Engineer: The target is the MsrB domain of Vibrio cholerae peptide methionine sulfoxide reductase MsrA/MsrB: DEQIRAKLTSLQYKVTQRDGTERPFDNEYWDNKEEGIYVDIVSGEPLFSSTDKYDSKTGWPSFTQPLNSSYIVTKDDNSLFYTRTEVRSRFADSHLGHVFNDGPAPTGLRYCMNSAAMRFIPK

The starting antibody Fv, numbered sequentially along each chain, is: VH: QVQLVQSGAEVKKPGASVKVSCKAFGYTFKYYGIHWVRQAPGQGLEWVGWIYPHDGETNYAQKFQGRVTMTRDTSISTAYMELSRLRSDDTAVYYCARHIFMLDMMDIWGQGTMVTVSS VL: DIQMTQSPSSVSASVGDRVTIACRASESVDDYLNWYQQRPGKAPQLLIYAADALQSGVPSRFSGSGSGTDFTLTINSLQPEDFATYYCQQFKGLPETFGGGTKLEIK

In silico complex, binder last:
């Protein structure tokens, strides 16, 4: 709403509140290798750890699992002839990105996230 | 550099089959979809179907159901489309195109493969 | 199937002109609509996705608008390289379908 719009950039608002997707290879964290955690840009709730981050070479920051699944909500995205699984934050209800079953072992999961939905907190 | 390179032109008689290949370069093949789209001479674009290389799941347009088979070999980053029981109105350029699931669009297209069906 | 109707089927224009191409879906496709450019003898190339998002490397003279059933591609200040055929494409429902195309010709 008005308060969220006022405190976010246009890109952050478009991604988190309007389900937008950033450009690959042109976003803040796709190649971030620093240690730390990624928190929701709106609420600050913890989402992902650098220890679960890997280079998928897709141009978006990618994670094998969330830091704590209690802060993550998934929803089926049935708008296409194939199913994507949308990932949102539990408390802020921010659109974060999508999770796919094509990730590396042992989880088999690829959480493909928008940098604009998150803020990195260095260790 | 990201690209899709397709097999060469084919000339076939009615009733035969054709198998077109589409080899991917410069990206992680299993993380993206592959569409097949055709274009008859002087005509518009027509979607044939789609394959998800990771697990091989496919979906075909109804008019091709039963005649088309899409497969892939992930070890060589290659997708295939086989169309059987060819008829003259299958004459077209056949394109493969990469699907970016995060953005839902076909960003990179192969150069096309002309398939001519004539008696 | 969701039918996509483009108009006009062809248009003649001069370098520097502003051109608008319309695309209408037979039912709502929300913003699940893409625009492609196809130059003679070449594969299609993506111009616009999600109705109004400009693909990387596409000049800013191209823009898209609309949602639901009615969509528009606009080209401001036509350049010689813009003379091509343009297709809209919906990806809301199966099968995916394309508009019949709009051929943009030099006057």
């Amino acid at each position: 709403d008005e308060q969220i719009r006022a405190k976010l950039t246009s890109l952050q608002y478009k991604v988190t509140q309007r389900d937008g997707t950033e450009r690959p290879f042109d976003n803040e964290y796709w190649d971030n290798k620093e240690e730390g955690i990624y928190v929701d840009i709106v609420s600050g709730e913890p989402l992902f750890s650098s220890t679960d981050k890997y280079d998928s070479k897709t141009g978006w920051p990618s994670f094998t699992q969330p830091l704590n699944s209690s802060y993550i909500v998934t929803k089926d995205d049935n708008s296409l002839f194939y199913t994507r699984t949308e990932v949102r934050s539990r408390f802020a209800d921010s659109h974060l990105g999508h999770v796919f079953n094509d990730g590396p072992a042992p989880t088999g999961l690829r959480y493909c996230m928008n940098s604009a939905a998150m803020r990195f907190i260095p260790k | 550099q990201v690209q899709l390179v397709q097999s060469g032109a084919e000339v076939k008689k009615p009733g035969a089959s054709v198998k077109v290949s589409c080899k991917a370069f410069g990206y992680t093949f299993k993380y993206y979809g592959i569409h097949w789209v055709r274009q008859a001479p002087g005509q518009g674009l027509e979607w044939v179907g789609w394959i998800y290389p990771h697990d091989g799941e496919t979906n075909y347009a109804q008019k091709f159901q039963g005649r088309v088979t899409m497969t892939r070999d992930t070890s060589i980053s290659t997708a295939y489309m086989e169309l059987s029981r060819l008829r003259s109105d299958d004459t077209a350029v056949y394109y493969c195109a990469r699907h970016i699931f995060m953005l839902d669009m076909m960003d990179i297209w192969g150069q096309g493969t002309m398939v001519t069906v004539s008696s | 199937d969701i039918q996509m109707t483009q108009s006009p089927s062809s248009v003649s224009a001069s370098v520097g002109d502003r051109v608008t191409i319309a695309c209408r879906a037979s039912e709502s496709v929300d913003d699940y609509l893409n625009w492609y450019q196809q130059r003679p003898g070449k594969a299609p190339q993506l111009l616009i996705y999600a109705a109004d998002a400009l693909q990387s490397g596409v000049p800013s003279r191209f823009s898209g608008s609309g949602s639901g059933t009615d969509f528009t591609l606009t080209i401001n200040s036509l350049q010689p390289e813009d003379f091509a055929t343009y297709y809209c494409q919906q990806f809301k429902g199966l099968p995916e379908t394309f508009g019949g195309g709009t051929k943009l010709e030099i006057k």

Analyst: All structures and outcomes here are computed predictions, not measurements.

Engineer: What does light-chain L54Q+K92N+L94N do? L54's backbone bonds to target R23, K92 grazes target L80, and L94 rests on target F81.

Analyst: Predicted binding is stronger, making this the incumbent. Light-chain N94 contacts both target L80 and F81, possibly fitting that loop better, though no change is isolated.

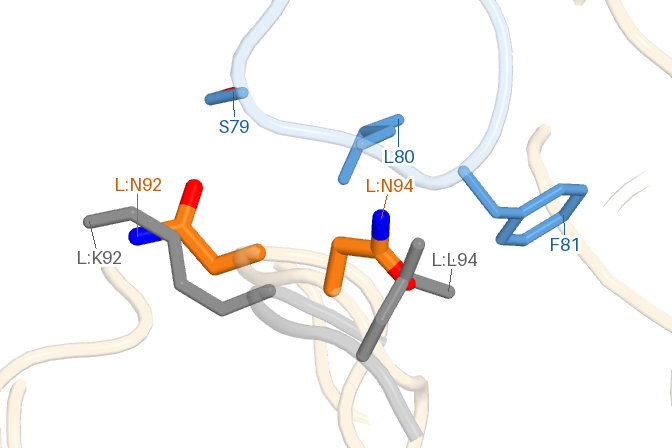
Light-chain K92N+L94N beside target S79, L80 and F81, with old side chains gray, new ones orange and target residues blue. In every panel, a dashed line is a polar contact in that particular model; a bond that most other predictions lack is treated as absent in the text.

Engineer: And heavy-chain Y32G+N59I with light-chain Q55D? Y32 touches target T58, N59 hydrogen-bonds to target F81's backbone, and Q55 skims target R23.

Analyst: Computed binding drops sharply. Glycine loses T58 and isoleucine cannot make the side-chain hydrogen bond; either loss could matter.

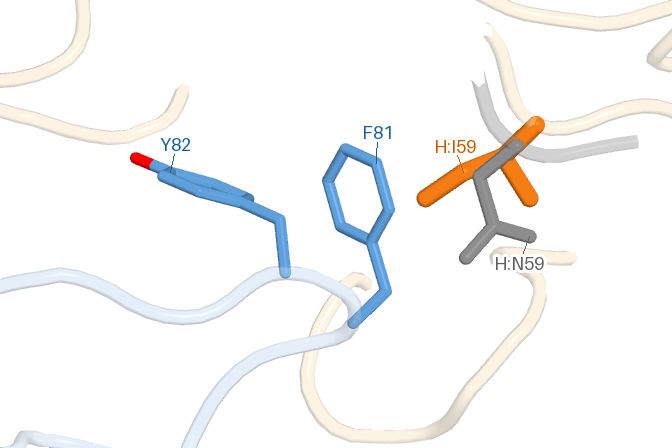
Heavy-chain N59I beside target F81 and Y82.

Engineer: What about heavy-chain Y31G with light-chain G93S+N94L? Y31 hydrogen-bonds to target Y54 and lies against target S56, T58, D102 and R110; the others border target L80.

Analyst: The calculation strongly disfavors it. Glycine keeps only a backbone bond to R110, suggesting the ring's packing is missed here.

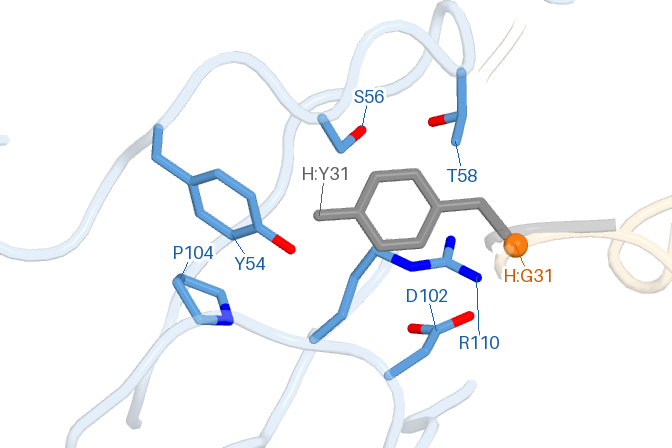
Heavy-chain Y31G among target Y54, T58, D102 and R110.

Engineer: Suppose both tyrosines by target T58 go, in heavy-chain Y31D+Y32S, with light-chain G93E near target S79?

Analyst: Predicted binding is much weaker. Serine loses T58, and aspartate sits near target D102, where like charges probably repel.

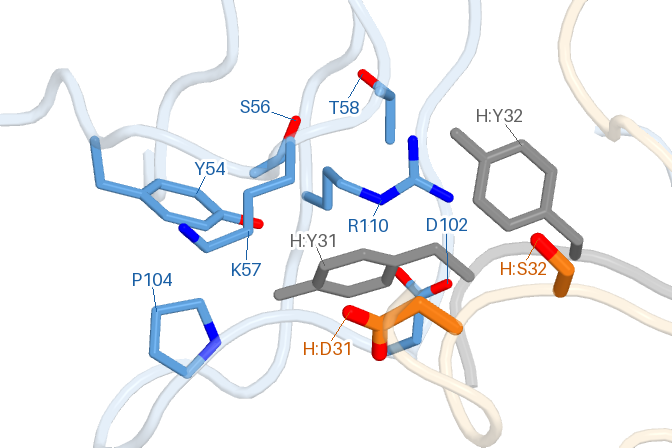
Heavy-chain Y31D+Y32S near target T58 and D102.

Engineer: How about heavy-chain T28K+I100T with light-chain N92Y? T28 grazes target S56 and K57, I100 meets target W60, and N92 skims target S79 and L80.

Analyst: The modelled interface deteriorates. Lysine contacts K57, pairing positive charges, while threonine offers W60 less hydrophobic surface. Both are plausible costs.

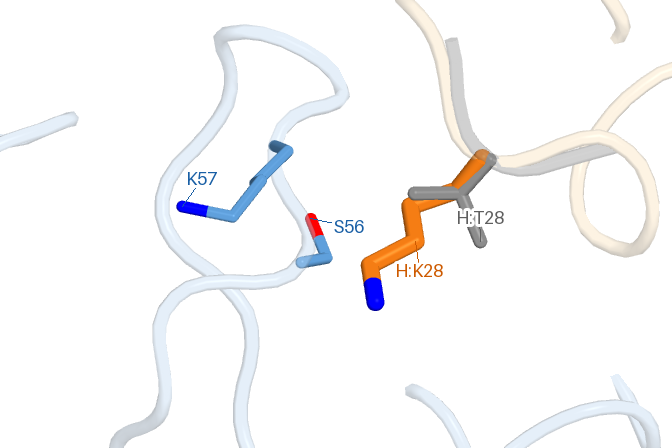
Heavy-chain T28K beside target S56 and K57.

Engineer: And heavy-chain K30T+H54F with light-chain Q54L? The heavy-chain residues bond to the backbones of target D102 and N101; Q54's backbone bonds to target R23.

Analyst: Computed binding goes up, giving a new incumbent. Both heavy-chain bonds vanish, but phenylalanine still lies against N101 and D102, and leucine keeps the R23 bond. Heavy-chain H99 gains a hydrogen bond and packing with target Y82, which may contribute.

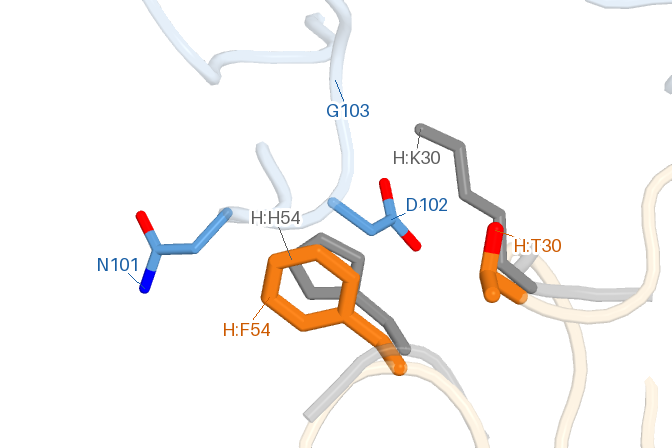
Heavy-chain K30T+H54F beside target N101 and D102.

Engineer: What follows from heavy-chain T28H+Y31G with light-chain E96I? T28 brushes target S56, Y31 bonds to target Y54, and E96 grazes target F81.

Analyst: Predicted binding is about level, so the incumbent stays. Glycine sheds most contact, but histidine reaches target K57 and isoleucine settles against F81, perhaps compensating.

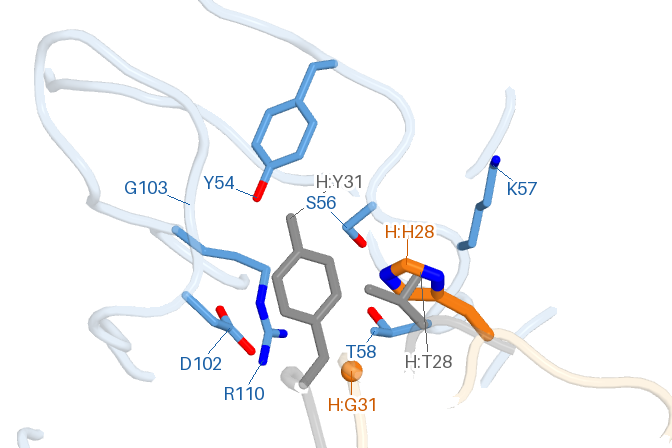
Heavy-chain T28H+Y31G near target Y54, K57 and D102.

Engineer: And heavy-chain F54H+N59M with light-chain S56Y? F54 contacts target N101 and D102, N59 meets target F81, and S56 skims target R23.

Analyst: The calculation has no real preference, and the incumbent remains. Histidine regains its N101 bond and methionine keeps F81 contact, suggesting either ring can serve at heavy-chain 54.

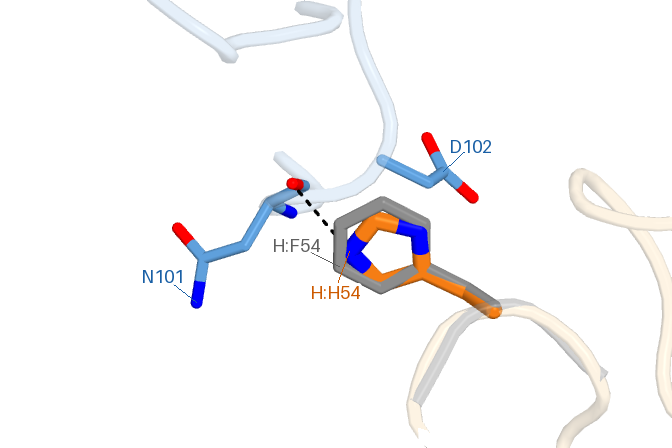
Heavy-chain F54H beside target N101 and D102.

Engineer: What of heavy-chain Y52H+M102Y with light-chain N94I? Y52 bonds to target D102, M102 nestles among target T21, W60, H98 and C112, and N94 touches target F81.

Analyst: This round is heavily disfavored by the calculation. No reliable binding arrangement emerges. Tyrosine may be too bulky for methionine's pocket, but there are no contacts to confirm it.

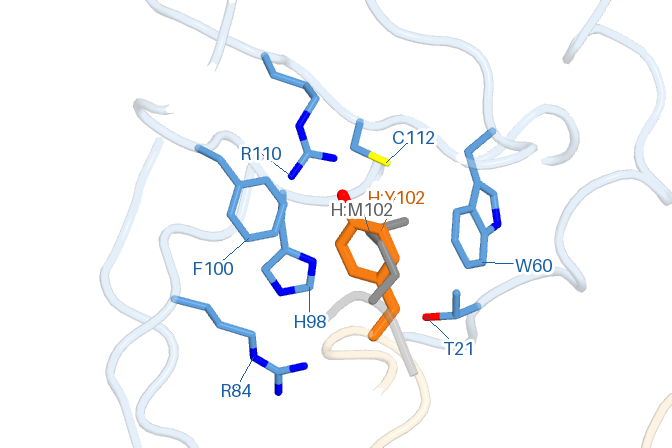
Heavy-chain M102Y among target T21, W60, H98 and C112.

Engineer: How does heavy-chain T28D+Y31K+H99L fare? T28 brushes target S56, while Y31 and H99 hydrogen-bond to target Y54 and Y82 respectively.

Analyst: Computed binding falls steeply. Lysine still touches target T58 and D102, and leucine Y82, but both hydrogen bonds disappear, a likely cost.

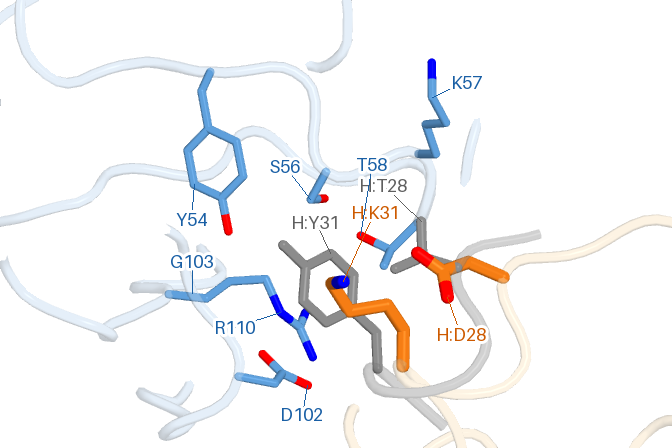
Heavy-chain T28D+Y31K near target S56, T58 and D102.

Engineer: And heavy-chain Y32H+F101Y with light-chain E96L? Y32 contacts target T58, F101 lies against target Y82 and F100, and E96 grazes target F81.

Analyst: The modelled interface improves slightly, and this becomes the incumbent. Histidine hardly reaches T58, tyrosine preserves phenylalanine's contacts, and leucine packs against F81. That hydrophobic ring plausibly prefers leucine to a charged neighbor.

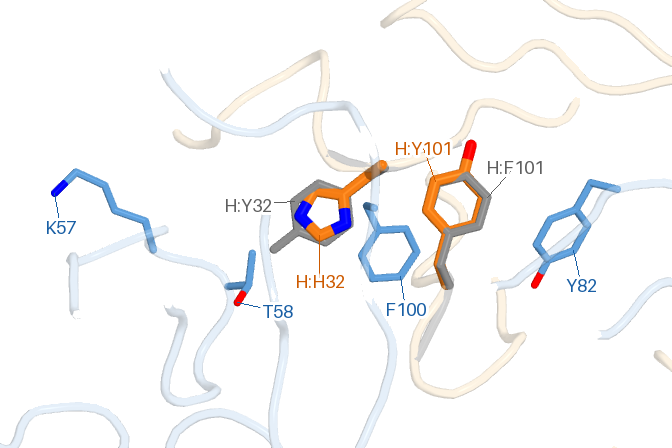
Heavy-chain Y32H+F101Y near target T58, Y82 and F100.

Engineer: What about heavy-chain F54Y+M102Y with light-chain F91L? F54 touches target N101 and D102, M102 fills the pocket at target W60, and F91 meets target L80 and F81.

Analyst: Predicted binding is far weaker, and the antibody cannot be placed with confidence. M102Y is common to both rounds with this result, strengthening the suspicion of crowding.

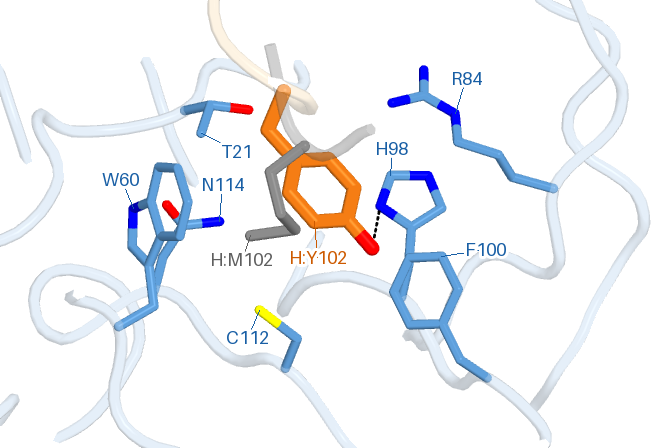
Heavy-chain M102Y among target W60, H98 and C112.

Engineer: And heavy-chain Y31S+H99L with light-chain N92K? Y31 spans target S56, T58, D102 and R110, H99 contacts target Y82, and N92 skims target S79 and L80.

Analyst: It is predicted to diminish binding greatly. Serine retains only the backbone bond to R110, probably being too small to cover that patch. Leucine still touches Y82 but may share responsibility.

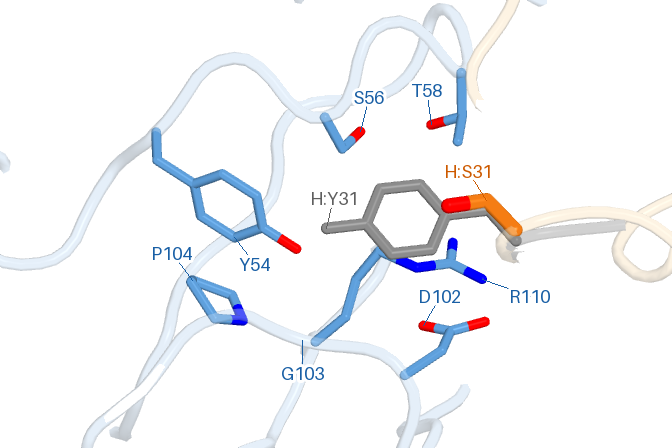
Heavy-chain Y31S among target Y54, D102 and R110.

Engineer: What happens with heavy-chain T30W+Y31L+N59D? T30 grazes target D102, Y31 bonds to target Y54, and N59 to target F81's backbone.

Analyst: The modelled interface deteriorates badly. The antibody shifts: tryptophan lies against target D102 and R110, leucine moves toward target W60 and F100, and aspartate loses the F81 bond. Heavy-chain Y52 leaves D102, so the new contacts seem to displace useful ones.

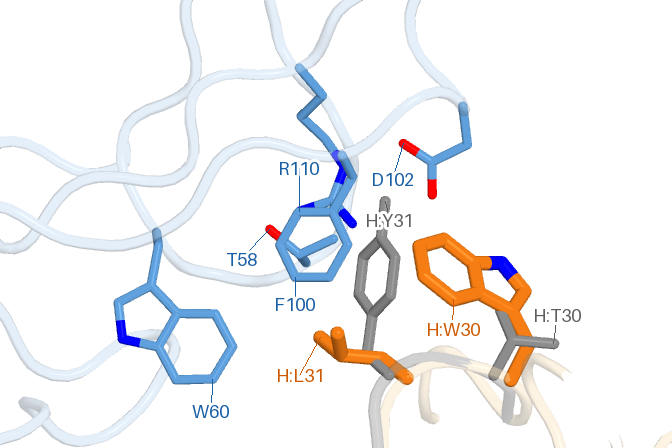
Heavy-chain T30W+Y31L near target W60, D102 and R110, with the old binder overlaid on the new pose.

Engineer: How about heavy-chain W50I+N59Y with light-chain L96D? All three touch target F81, and W50 also target Y82.

Analyst: Computed binding goes down. Isoleucine loses Y82; tyrosine reaches it but gives up the bond to F81's backbone. Aspartate puts a charge against F81, probably a poor match.

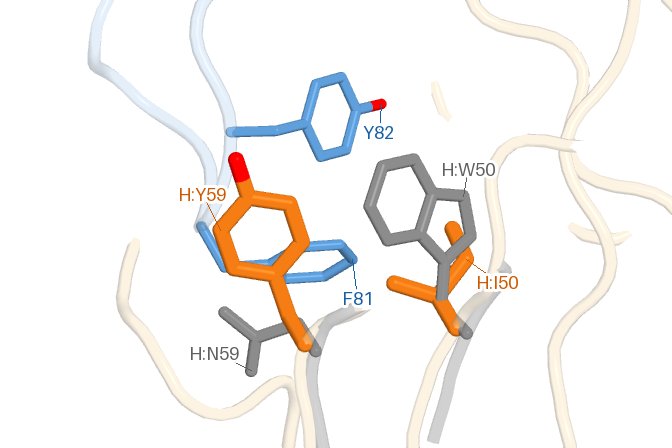
Heavy-chain W50I+N59Y beside target F81 and Y82.

Engineer: And heavy-chain Y31H+Y101G with light-chain N94L? Y31 bonds to target Y54, Y101 contacts target Y82 and F100, and N94 meets target F81.

Analyst: The calculation disfavors it by a wide margin. Histidine bonds to target D102 instead of Y54, while glycine keeps only a backbone bond to target R84. Lost aromatic packing is a likely contributor.

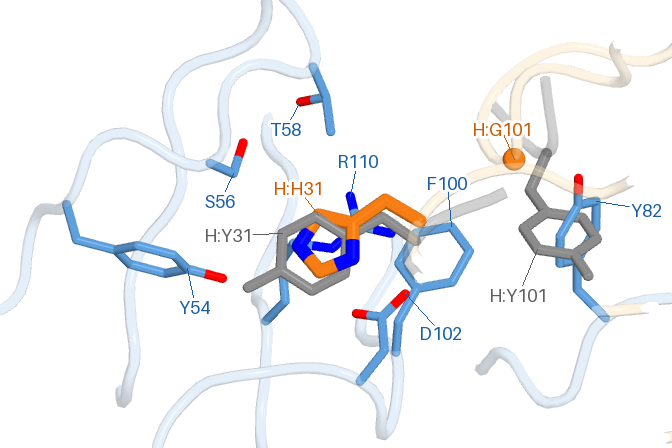
Heavy-chain Y31H+Y101G near target Y54, Y82, F100 and D102.

Engineer: What of heavy-chain I100D+D104I with light-chain N92K? I100 touches target W60, D104 bonds to target Y82 and salt-bridges target R84, and N92 skims target L80.

Analyst: Computed binding hardly moves, and the incumbent stands. Aspartate still contacts W60, while isoleucine lies against L80 and R84, perhaps replacing polar attraction with packing.

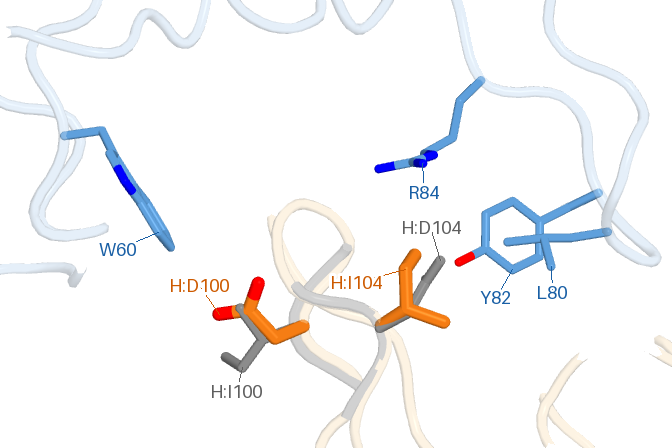
Heavy-chain I100D+D104I among target W60, L80, Y82 and R84.

Engineer: And heavy-chain H99I with light-chain N92K+G93S? H99 rests on target Y82; the others brush target L80.

Analyst: Predicted binding weakens greatly. Isoleucine makes no steady contact, and heavy-chain D104 loses its Y82 bond. Histidine may help organize this region, though the light-chain changes could also matter.

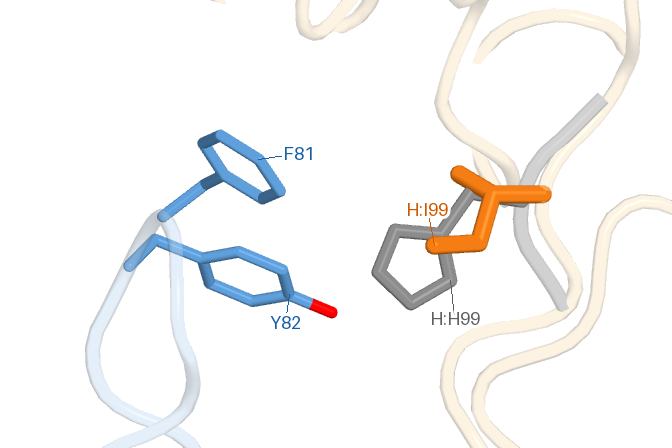
Heavy-chain H99I beside target F81 and Y82.

Engineer: Which design ranks highest overall?

Analyst: The round eleven incumbent, with far stronger predicted binding than the start. It carries heavy-chain K30T+Y32H+H54F+F101Y and light-chain K92N+L94N+E96L: VH: QVQLVQSGAEVKKPGASVKVSCKAFGYTFTYHGIHWVRQAPGQGLEWVGWIYPFDGETNYAQKFQGRVTMTRDTSISTAYMELSRLRSDDTAVYYCARHIYMLDMMDIWGQGTMVTVSS VL: DIQMTQSPSSVSASVGDRVTIACRASESVDDYLNWYQQRPGKAPQLLIYAADALQSGVPSRFSGSGSGTDFTLTINSLQPEDFATYYCQQFNGNPLTFGGGTKLEIK

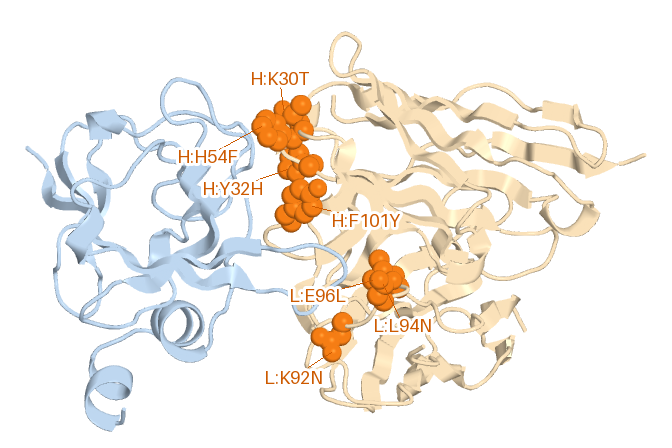
The final complex, with the target pale blue, the binder pale orange and side chains that differ from the start as orange spheres.

Engineer: What does this target want from a binder?

Analyst: Since changes come in groups, individual preferences are inferences. The predictions favor flexible heavy-chain M102 in the pocket at target W60, an aromatic ring at heavy-chain 101 against target Y82 and F100, and heavy-chain H99 beside that same Y82. They also favor heavy-chain Y31 across target Y54, T58, D102 and R110, although one combination tolerates glycine. Around target F81, they lean toward heavy-chain W50 and light-chain L96 for hydrophobic packing, alongside light-chain N94.

They argue against tyrosine at heavy-chain 102, aliphatic residues at heavy-chain 99, small residues at heavy-chain 32 or 101, and acidic side chains facing target D102 or F81.